Designing a nanobody against a HIRAN domain protein

Our target is a HIRAN domain-containing protein from Pelagibacterium luteolum: MAFAAGGAAPAFASTVRSARSWEMATYVCNTDNCALPPVAGANLTLSPDPSRAYDTQSVLLEHNGQKLGYLPRHIGHLVSGMLSLGIPIEAQVRRVRTAPRLKIDIALKASA

Our starting binder is this nanobody, numbered sequentially along the chain: QVQLQESGGGLVQAGGSLRLSCAASGSIFSRSVMGWYRQAPGKQRELVAVIQGSISNYADSVKGRFTISRDNAKNTVYLQMDSLRPEDTAVYYCNAFTLGPPYKNYWGQGTQVTVSS

Modelled complex:
Amino acid sequence: MAFAAGGAAPAFASTVRSARSWEMATYVCNTDNCALPPVAGANLTLSPDPSRAYDTQSVLLEHNGQKLGYLPRHIGHLVSGMLSLGIPIEAQVRRVRTAPRLKIDIALKASA
Amino acid sequence: QVQLQESGGGLVQAGGSLRLSCAASGSIFSRSVMGWYRQAPGKQRELVAVIQGSISNYADSVKGRFTISRDNAKNTVYLQMDSLRPEDTAVYYCNAFTLGPPYKNYWGQGTQVTVSS
Repeated sequence: MAFAAGGAAPAFASTVRSARSWEMATYVCNTDNCALPPVAGANLTLSPDPSRAYDTQSVLLEHNGQKLGYLPRHIGHLVSGMLSLGIPIEAQVRRVRTAPRLKIDIALKASA
Repeated sequence: QVQLQESGGGLVQAGGSLRLSCAASGSIFSRSVMGWYRQAPGKQRELVAVIQGSISNYADSVKGRFTISRDNAKNTVYLQMDSLRPEDTAVYYCNAFTLGPPYKNYWGQGTQVTVSS
């Protein structure tokens, strides 16, 4: 019989437990193909998209497998780089306005 | 005017060390995520290391060999590069992403690092 050693392996993700983080207010670009807008509070998936012809450092935003759009170019470049280093970045919808056109405001939070 | 100035590049044999420096204006330095990128011939520029405050993060390819650090009194960021390999050969760029508003990127002119086998 093998007992699970409830070993207290030390947390190795030293940067994950830092109290130092930044937050950035931004928005979703390129929402023309967003069929189902998210609701405020929704957590979004950030996915680097090197296949995008005009911006190989772009970051795609998705919710429940649905494409919402992309981060603004200069912010996407920073975020893409940080994701490539394994830095966790969270994206959360702050506000959605559907008229006169779809606008999705978001917060980005990085734990360094 | 130059807002970021790199120095410290050069030619070094594999296994050797170099220290890169990036001097920034105080207003950029205090408000920015500072980082080092590199670009080898024919490749896209890649983020190598980033520092904000006392927290640093590294690309897997350089972990344990490179160390990013900062000197707040001199508004300077360093990249200590140890155990250099030929594949580290690239132009190294200092970057500052100012946490806004406005959010702005600043780039240095780059410094060449060449690692011979």

Every structure here is computed, and every verdict on binding comes from a prediction, not a measurement.

We begin in the binder's CDR2, with serine 56 to threonine. The predicted effect on binding is neutral. Neither side chain keeps a steady hold on the target, so the added methyl group apparently has little to do. We keep the starting design as the running best.

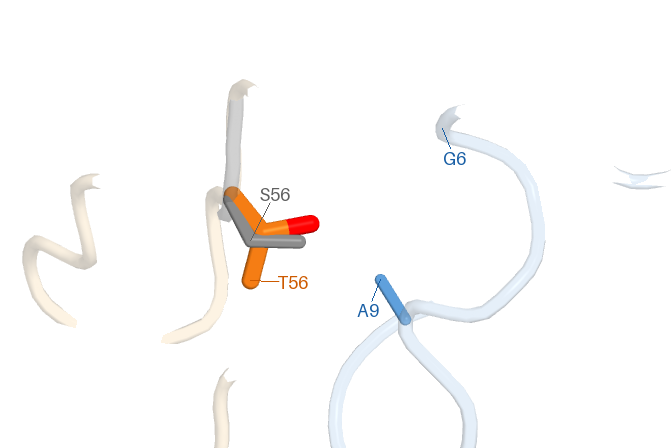
Serine 56 to threonine near target Gly6 and Ala9, with the old binder laid onto the new pose, the old side chain gray, the new one orange and target residues blue. The close-ups each come from a single predicted structure, whose polar contacts are dashed; the text follows the consensus of the predictions, so the two can differ.

Next come valine 33 to leucine, in CDR1, and asparagine 57 to tyrosine, in CDR2. The prediction places this variant far below the running best. Val33 rests on the target's Trp22, and Asn57 on its Leu85 and Ile87. With both enlarged, no reliable complex emerges, and we cannot say which edit is responsible.

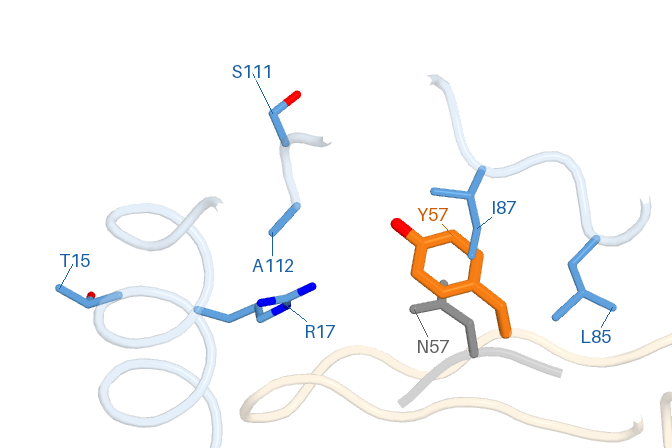
Asparagine 57 to tyrosine, with target residues including Leu85 and Ile87.

Now we turn to CDR3, with tyrosine 103 to histidine. This variant is predicted to engage the target more strongly than the running best. Tyrosine lies against the target's Met24. Histidine keeps that contact, reaches Ile75 and hydrogen-bonds to the backbone of Ala25, while its own backbone bonds to the target's His74. The smaller ring seems to combine a close fit with a well-placed nitrogen. We carry His103 forward.

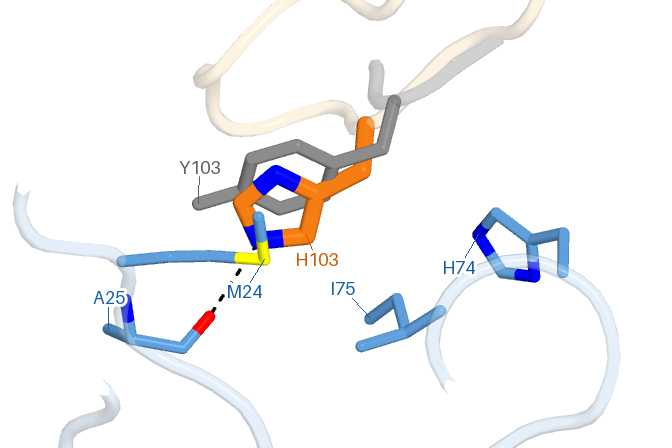
Tyrosine 103 to histidine, with target Met24, Ala25, His74 and Ile75.

Then we pair tyrosine 58 to leucine, in CDR2, with phenylalanine 97 to tyrosine, in CDR3. The predicted effect is severely detrimental. Tyr58 only grazes the target's Leu85, whereas Phe97 nestles among its Met24, His74, Ile75 and Leu78. A hydroxyl could be awkward in that largely oily patch, but with two edits and no dependable structure, that is a guess.

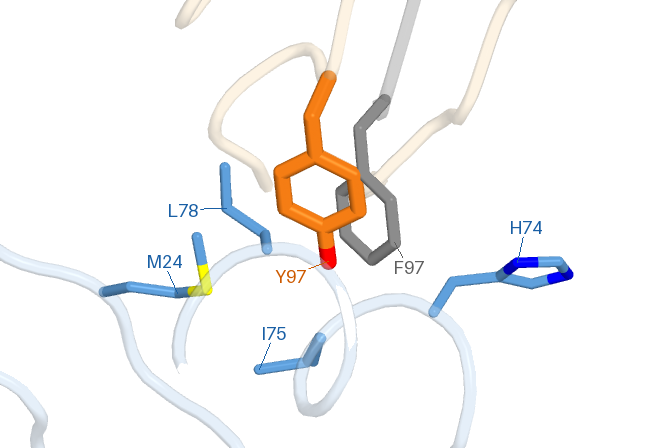
Phenylalanine 97 to tyrosine, with target Met24, His74, Ile75 and Leu78.

Back in CDR2, we try isoleucine 55 to leucine. In the prediction, it falls below the running best. Both side chains touch Ala112, the target's last residue, so the contacts do not explain the drop.

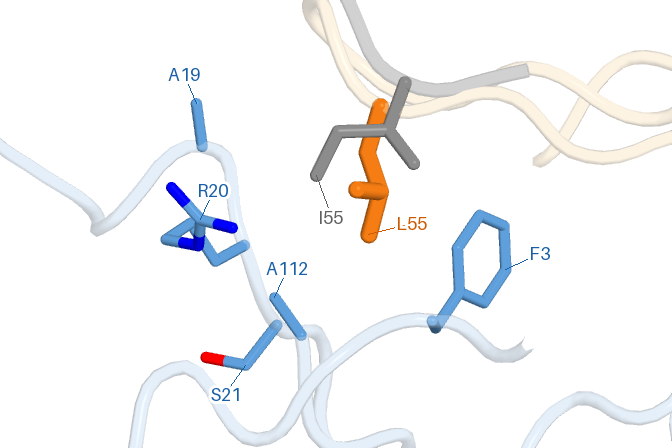
Isoleucine 55 to leucine, with target residues including Ala19, Arg20 and Ala112.

Take glutamine 52 to lysine, in CDR2, together with leucine 99 to tryptophan, in CDR3. This variant is expected to engage the target far less strongly. Both original residues lean on the target's Trp22. The edits bring a positive charge and a bulky ring to that spot at once, and the binder finds no convincing placement.

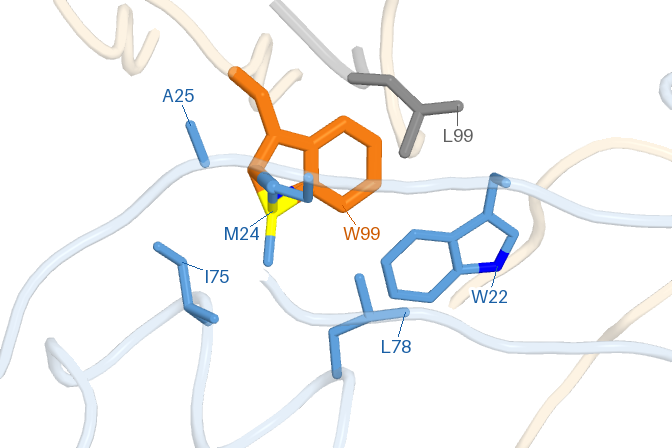
Leucine 99 to tryptophan, with target residues including Trp22 and Met24.

What about tyrosine 58 to phenylalanine? Its computed effect on binding is detrimental. Either ring merely brushes the target's Leu85. Elsewhere, the binder's Ser54 gains a hydrogen bond to the backbone of target Ala19, and its Ile55 reaches target Ile87 and Ser111. So added contacts need not mean a better design, and they leave this loss unexplained.

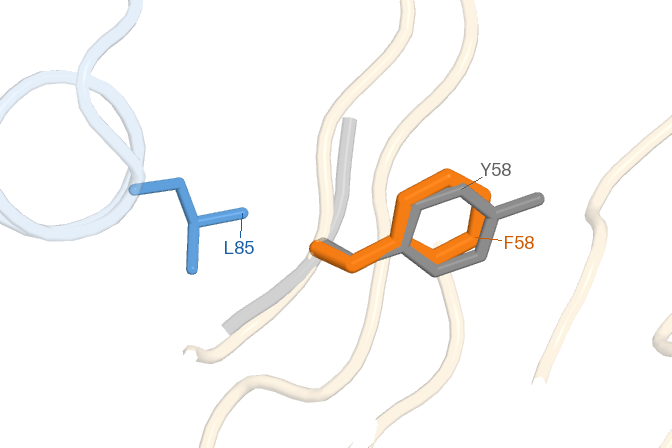
Tyrosine 58 to phenylalanine, with target Leu85.

Within CDR3, we combine phenylalanine 97 to methionine and leucine 99 to lysine. The prediction puts the pair far below the running best. A flexible chain replaces the ring beside the target's Ile75 and Leu78, and a charge replaces the leucine on its Trp22. Either could weaken the nonpolar contact, and no trustworthy complex results.

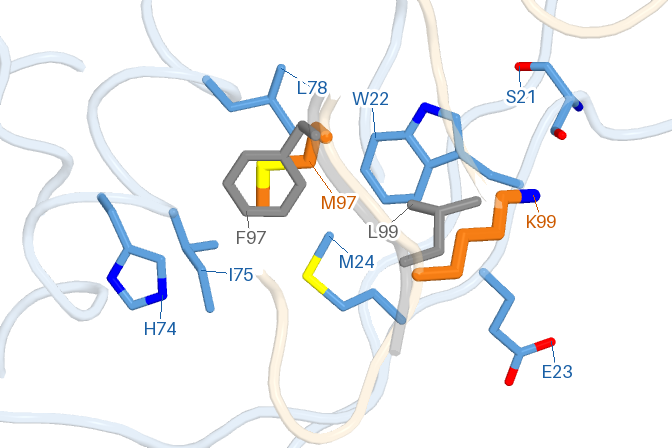
Phenylalanine 97 to methionine and leucine 99 to lysine, laid onto the earlier design's pose, with target residues including Trp22, Met24, Ile75 and Leu78.

Now consider asparagine 57 to serine. This variant is predicted to bind less strongly than the running best. Serine still meets the target's Leu85 and Ile87, and the binder's Gln52 gains a hydrogen bond to target Trp22. Perhaps the shorter side chain fills the space less well, though the contacts do not show it.

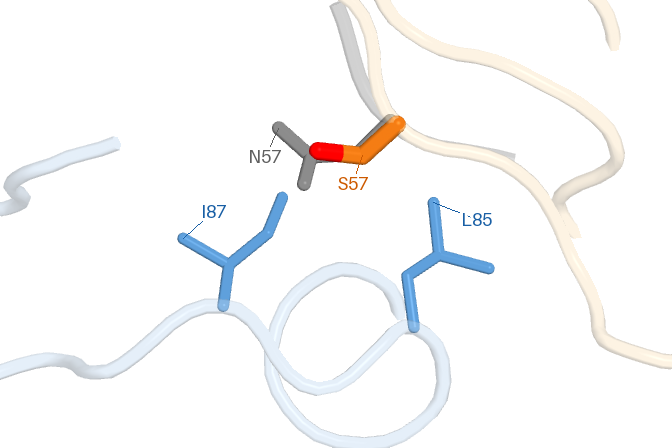
Asparagine 57 to serine, with target Leu85 and Ile87.

Here is glutamine 52 to lysine on its own. The predicted effect is strongly detrimental. Where glutamine lies against the target's Trp22, lysine leaves us without a credible complex, perhaps because its charge or length fits poorly there. This edit alone could account for the earlier result with tryptophan 99.

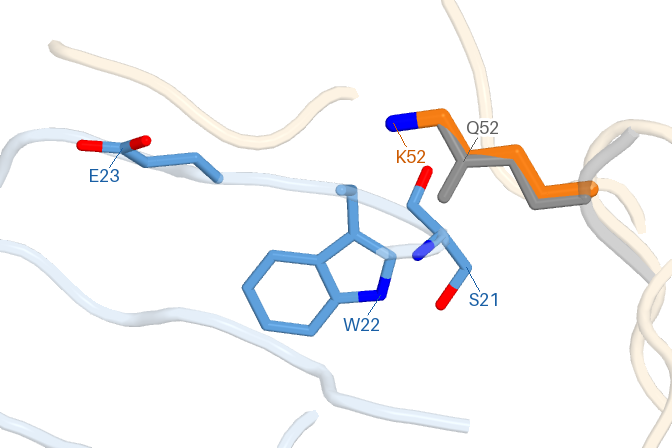
Glutamine 52 to lysine, laid onto the earlier design's pose, with target Ser21, Trp22 and Glu23.

Staying in CDR2, we join isoleucine 55 to phenylalanine with tyrosine 58 to phenylalanine. The computed result lies far below the running best. Ile55 touches the target's Ala112 and Tyr58 skims its Leu85, but the variant has no reliable position. The edit at 58 costs less alone, which suggests that a ring at 55 adds to the trouble.

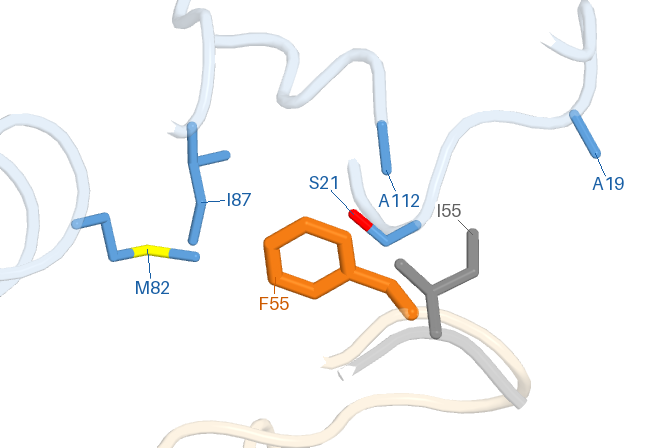
Isoleucine 55 to phenylalanine, laid onto the earlier design's pose, with target residues including Ala19, Ile87 and Ala112.

Next we have valine 33 to phenylalanine, with glycine 100 to arginine in CDR3. This variant is predicted to engage the target more strongly than the running best. Valine reaches only the target's Trp22, while phenylalanine spans Trp22, Met24, Leu78 and Met82. Neither residue at 100 makes a lasting contact.

Around them, the binder's Leu47 gains target Met82, its Val50 and Gln52 let go of Leu85 and Trp22, and its Ile55 moves from Ala112 to Arg20. The ring filling a hydrophobic patch is a plausible explanation, but the edits are not tested separately. We carry both forward.

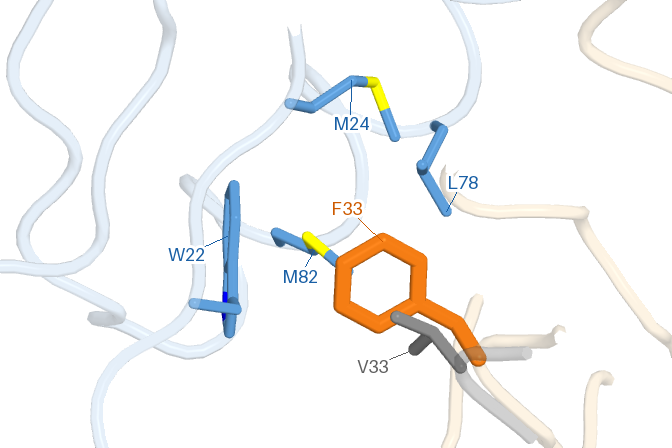
Valine 33 to phenylalanine, with target Trp22, Met24, Leu78 and Met82.

On this new background, we revisit isoleucine 55 to leucine. The predicted effect is about neutral. Isoleucine rests on the target's Arg20, and leucine on its Ala112, apparently an even trade. The same edit cost us something earlier, so context matters. We keep isoleucine.

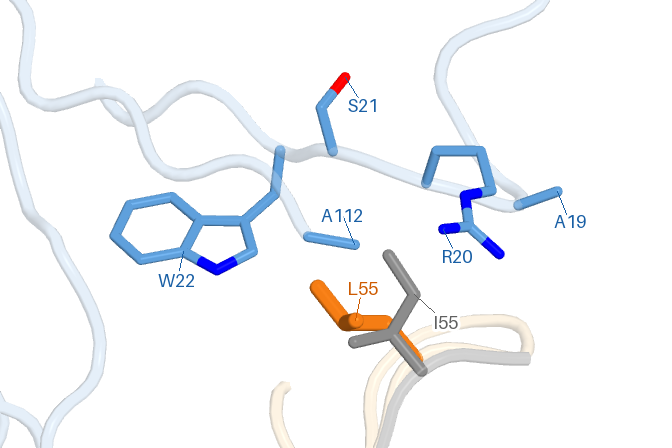
Isoleucine 55 to leucine, with target residues including Arg20 and Ala112.

Now we try phenylalanine 97 to threonine. The prediction sets it far below the running best. Threonine retains the target's His74 and Leu78 but loses Met24 and Ile75, and the binder shifts. Its His103 gives up Met24 and the bond to the Ala25 backbone, bonding to target Thr26 instead, while its Ile55 and Pro101 find target Ser21 and Tyr27. The large ring seems to hold the surrounding interface in place.

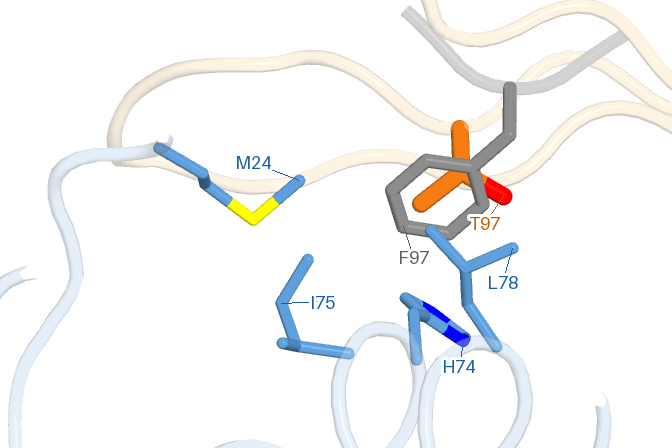
Phenylalanine 97 to threonine, with target Met24, His74, Ile75 and Leu78.

Then comes histidine 103 to lysine. This variant is expected to bind far less strongly. Lysine keeps the target's Met24 but loses Ile75 and the hydrogen bonds to Ala25 and His74. The binder's Phe33 and Leu47 also lose target Met24 and Met82, respectively, although its Asn105 bonds to the His74 backbone and its Ile55 reaches Ala112. A flexible, charged chain apparently cannot replace the compact ring.

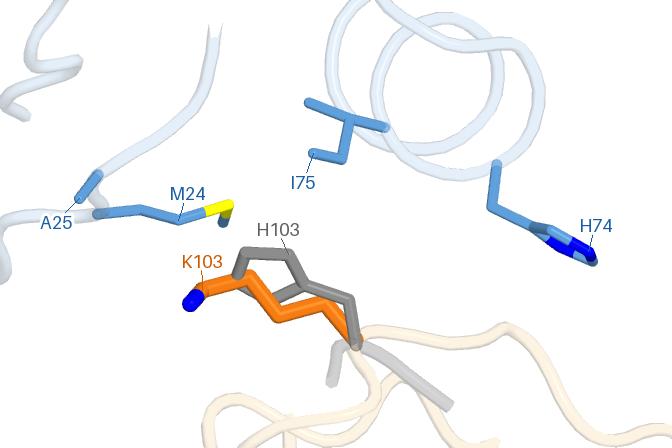
Histidine 103 to lysine, with target Met24, Ala25, His74 and Ile75.

We return to tyrosine 58 to leucine, now by itself. The modelled effect on binding is detrimental. Both residues make only glancing contact with the target's Leu85, which explains little. Since phenylalanine also falls short, tyrosine may be supporting the binder's own structure.

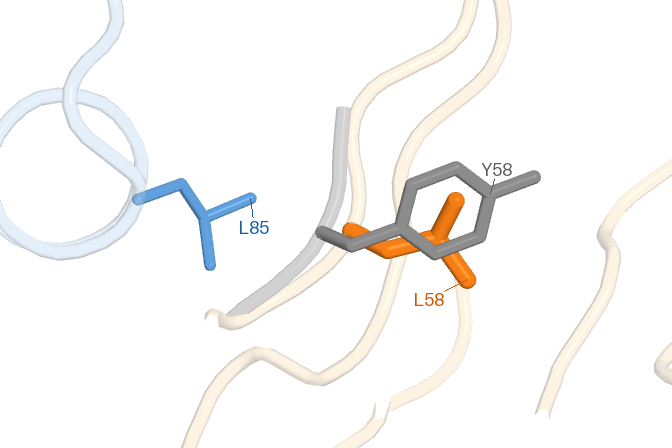
Tyrosine 58 to leucine, with target Leu85.

Consider alanine 59 to glycine, in CDR2, with leucine 99 to phenylalanine. The prediction leaves this pair far below the running best. Ala59 lightly touches the target's Leu85, and Leu99 its Trp22 and Met24. The variant yields no dependable complex. Glycine might loosen the backbone, or the ring might crowd the interface, and we cannot separate the two.

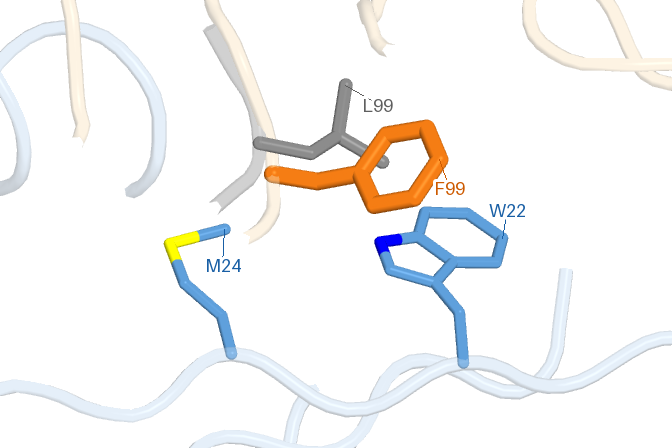
Leucine 99 to phenylalanine, with target Trp22 and Met24.

Now take isoleucine 55 to valine with leucine 99 to isoleucine. This variant is predicted to engage the target more strongly than the running best. Valine keeps the target's Arg20 and adds Ala19. At 99, a faint contact moves from target Trp22 and Met24 to Glu23 and Met24. Compact, beta-branched side chains may suit these edges, though neither edit can claim the gain alone. We keep both.

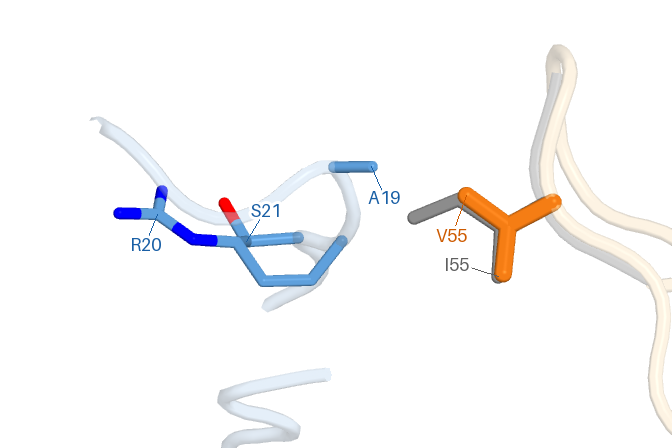
Isoleucine 55 to valine, with target Ala19, Arg20 and Ser21.

That gives us our overall best, carrying Phe33, Val55, Ile99, Arg100 and His103. It has a confidently modelled interface and is predicted to bind far better than the start: QVQLQESGGGLVQAGGSLRLSCAASGSIFSRSFMGWYRQAPGKQRELVAVIQGSVSNYADSVKGRFTISRDNAKNTVYLQMDSLRPEDTAVYYCNAFTIRPPHKNYWGQGTQVTVSS

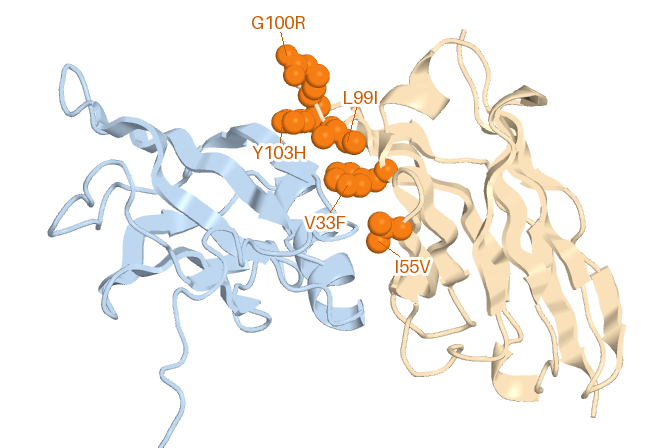
The final complex, with the target pale blue, the binder pale orange and side chains that differ from the start as orange spheres.

So what does this target want? The predictions favor covering the largely hydrophobic surface formed by its Trp22 and Met24, on a strand, and its helical Ile75, Leu78 and Met82. In our best design, phenylalanines at binder positions 33 and 97 do that, while histidine at 103 adds a hydrogen bond to the target's Ala25 backbone.

Around this core, the binder's framework contributes Leu47, against target Gly81, Met82 and Leu85, and Gln44, hydrogen-bonded to target Thr56. The predictions also favor keeping the binder's Asn57 beside target Ile87, retaining Tyr58 despite its slight contact, and using modest aliphatic side chains at 55 and 99. They argue against lysine at 52 or 103 and a small polar residue at 97. Aromatic rings at 55 or 99 also look risky, although we see those only in paired edits.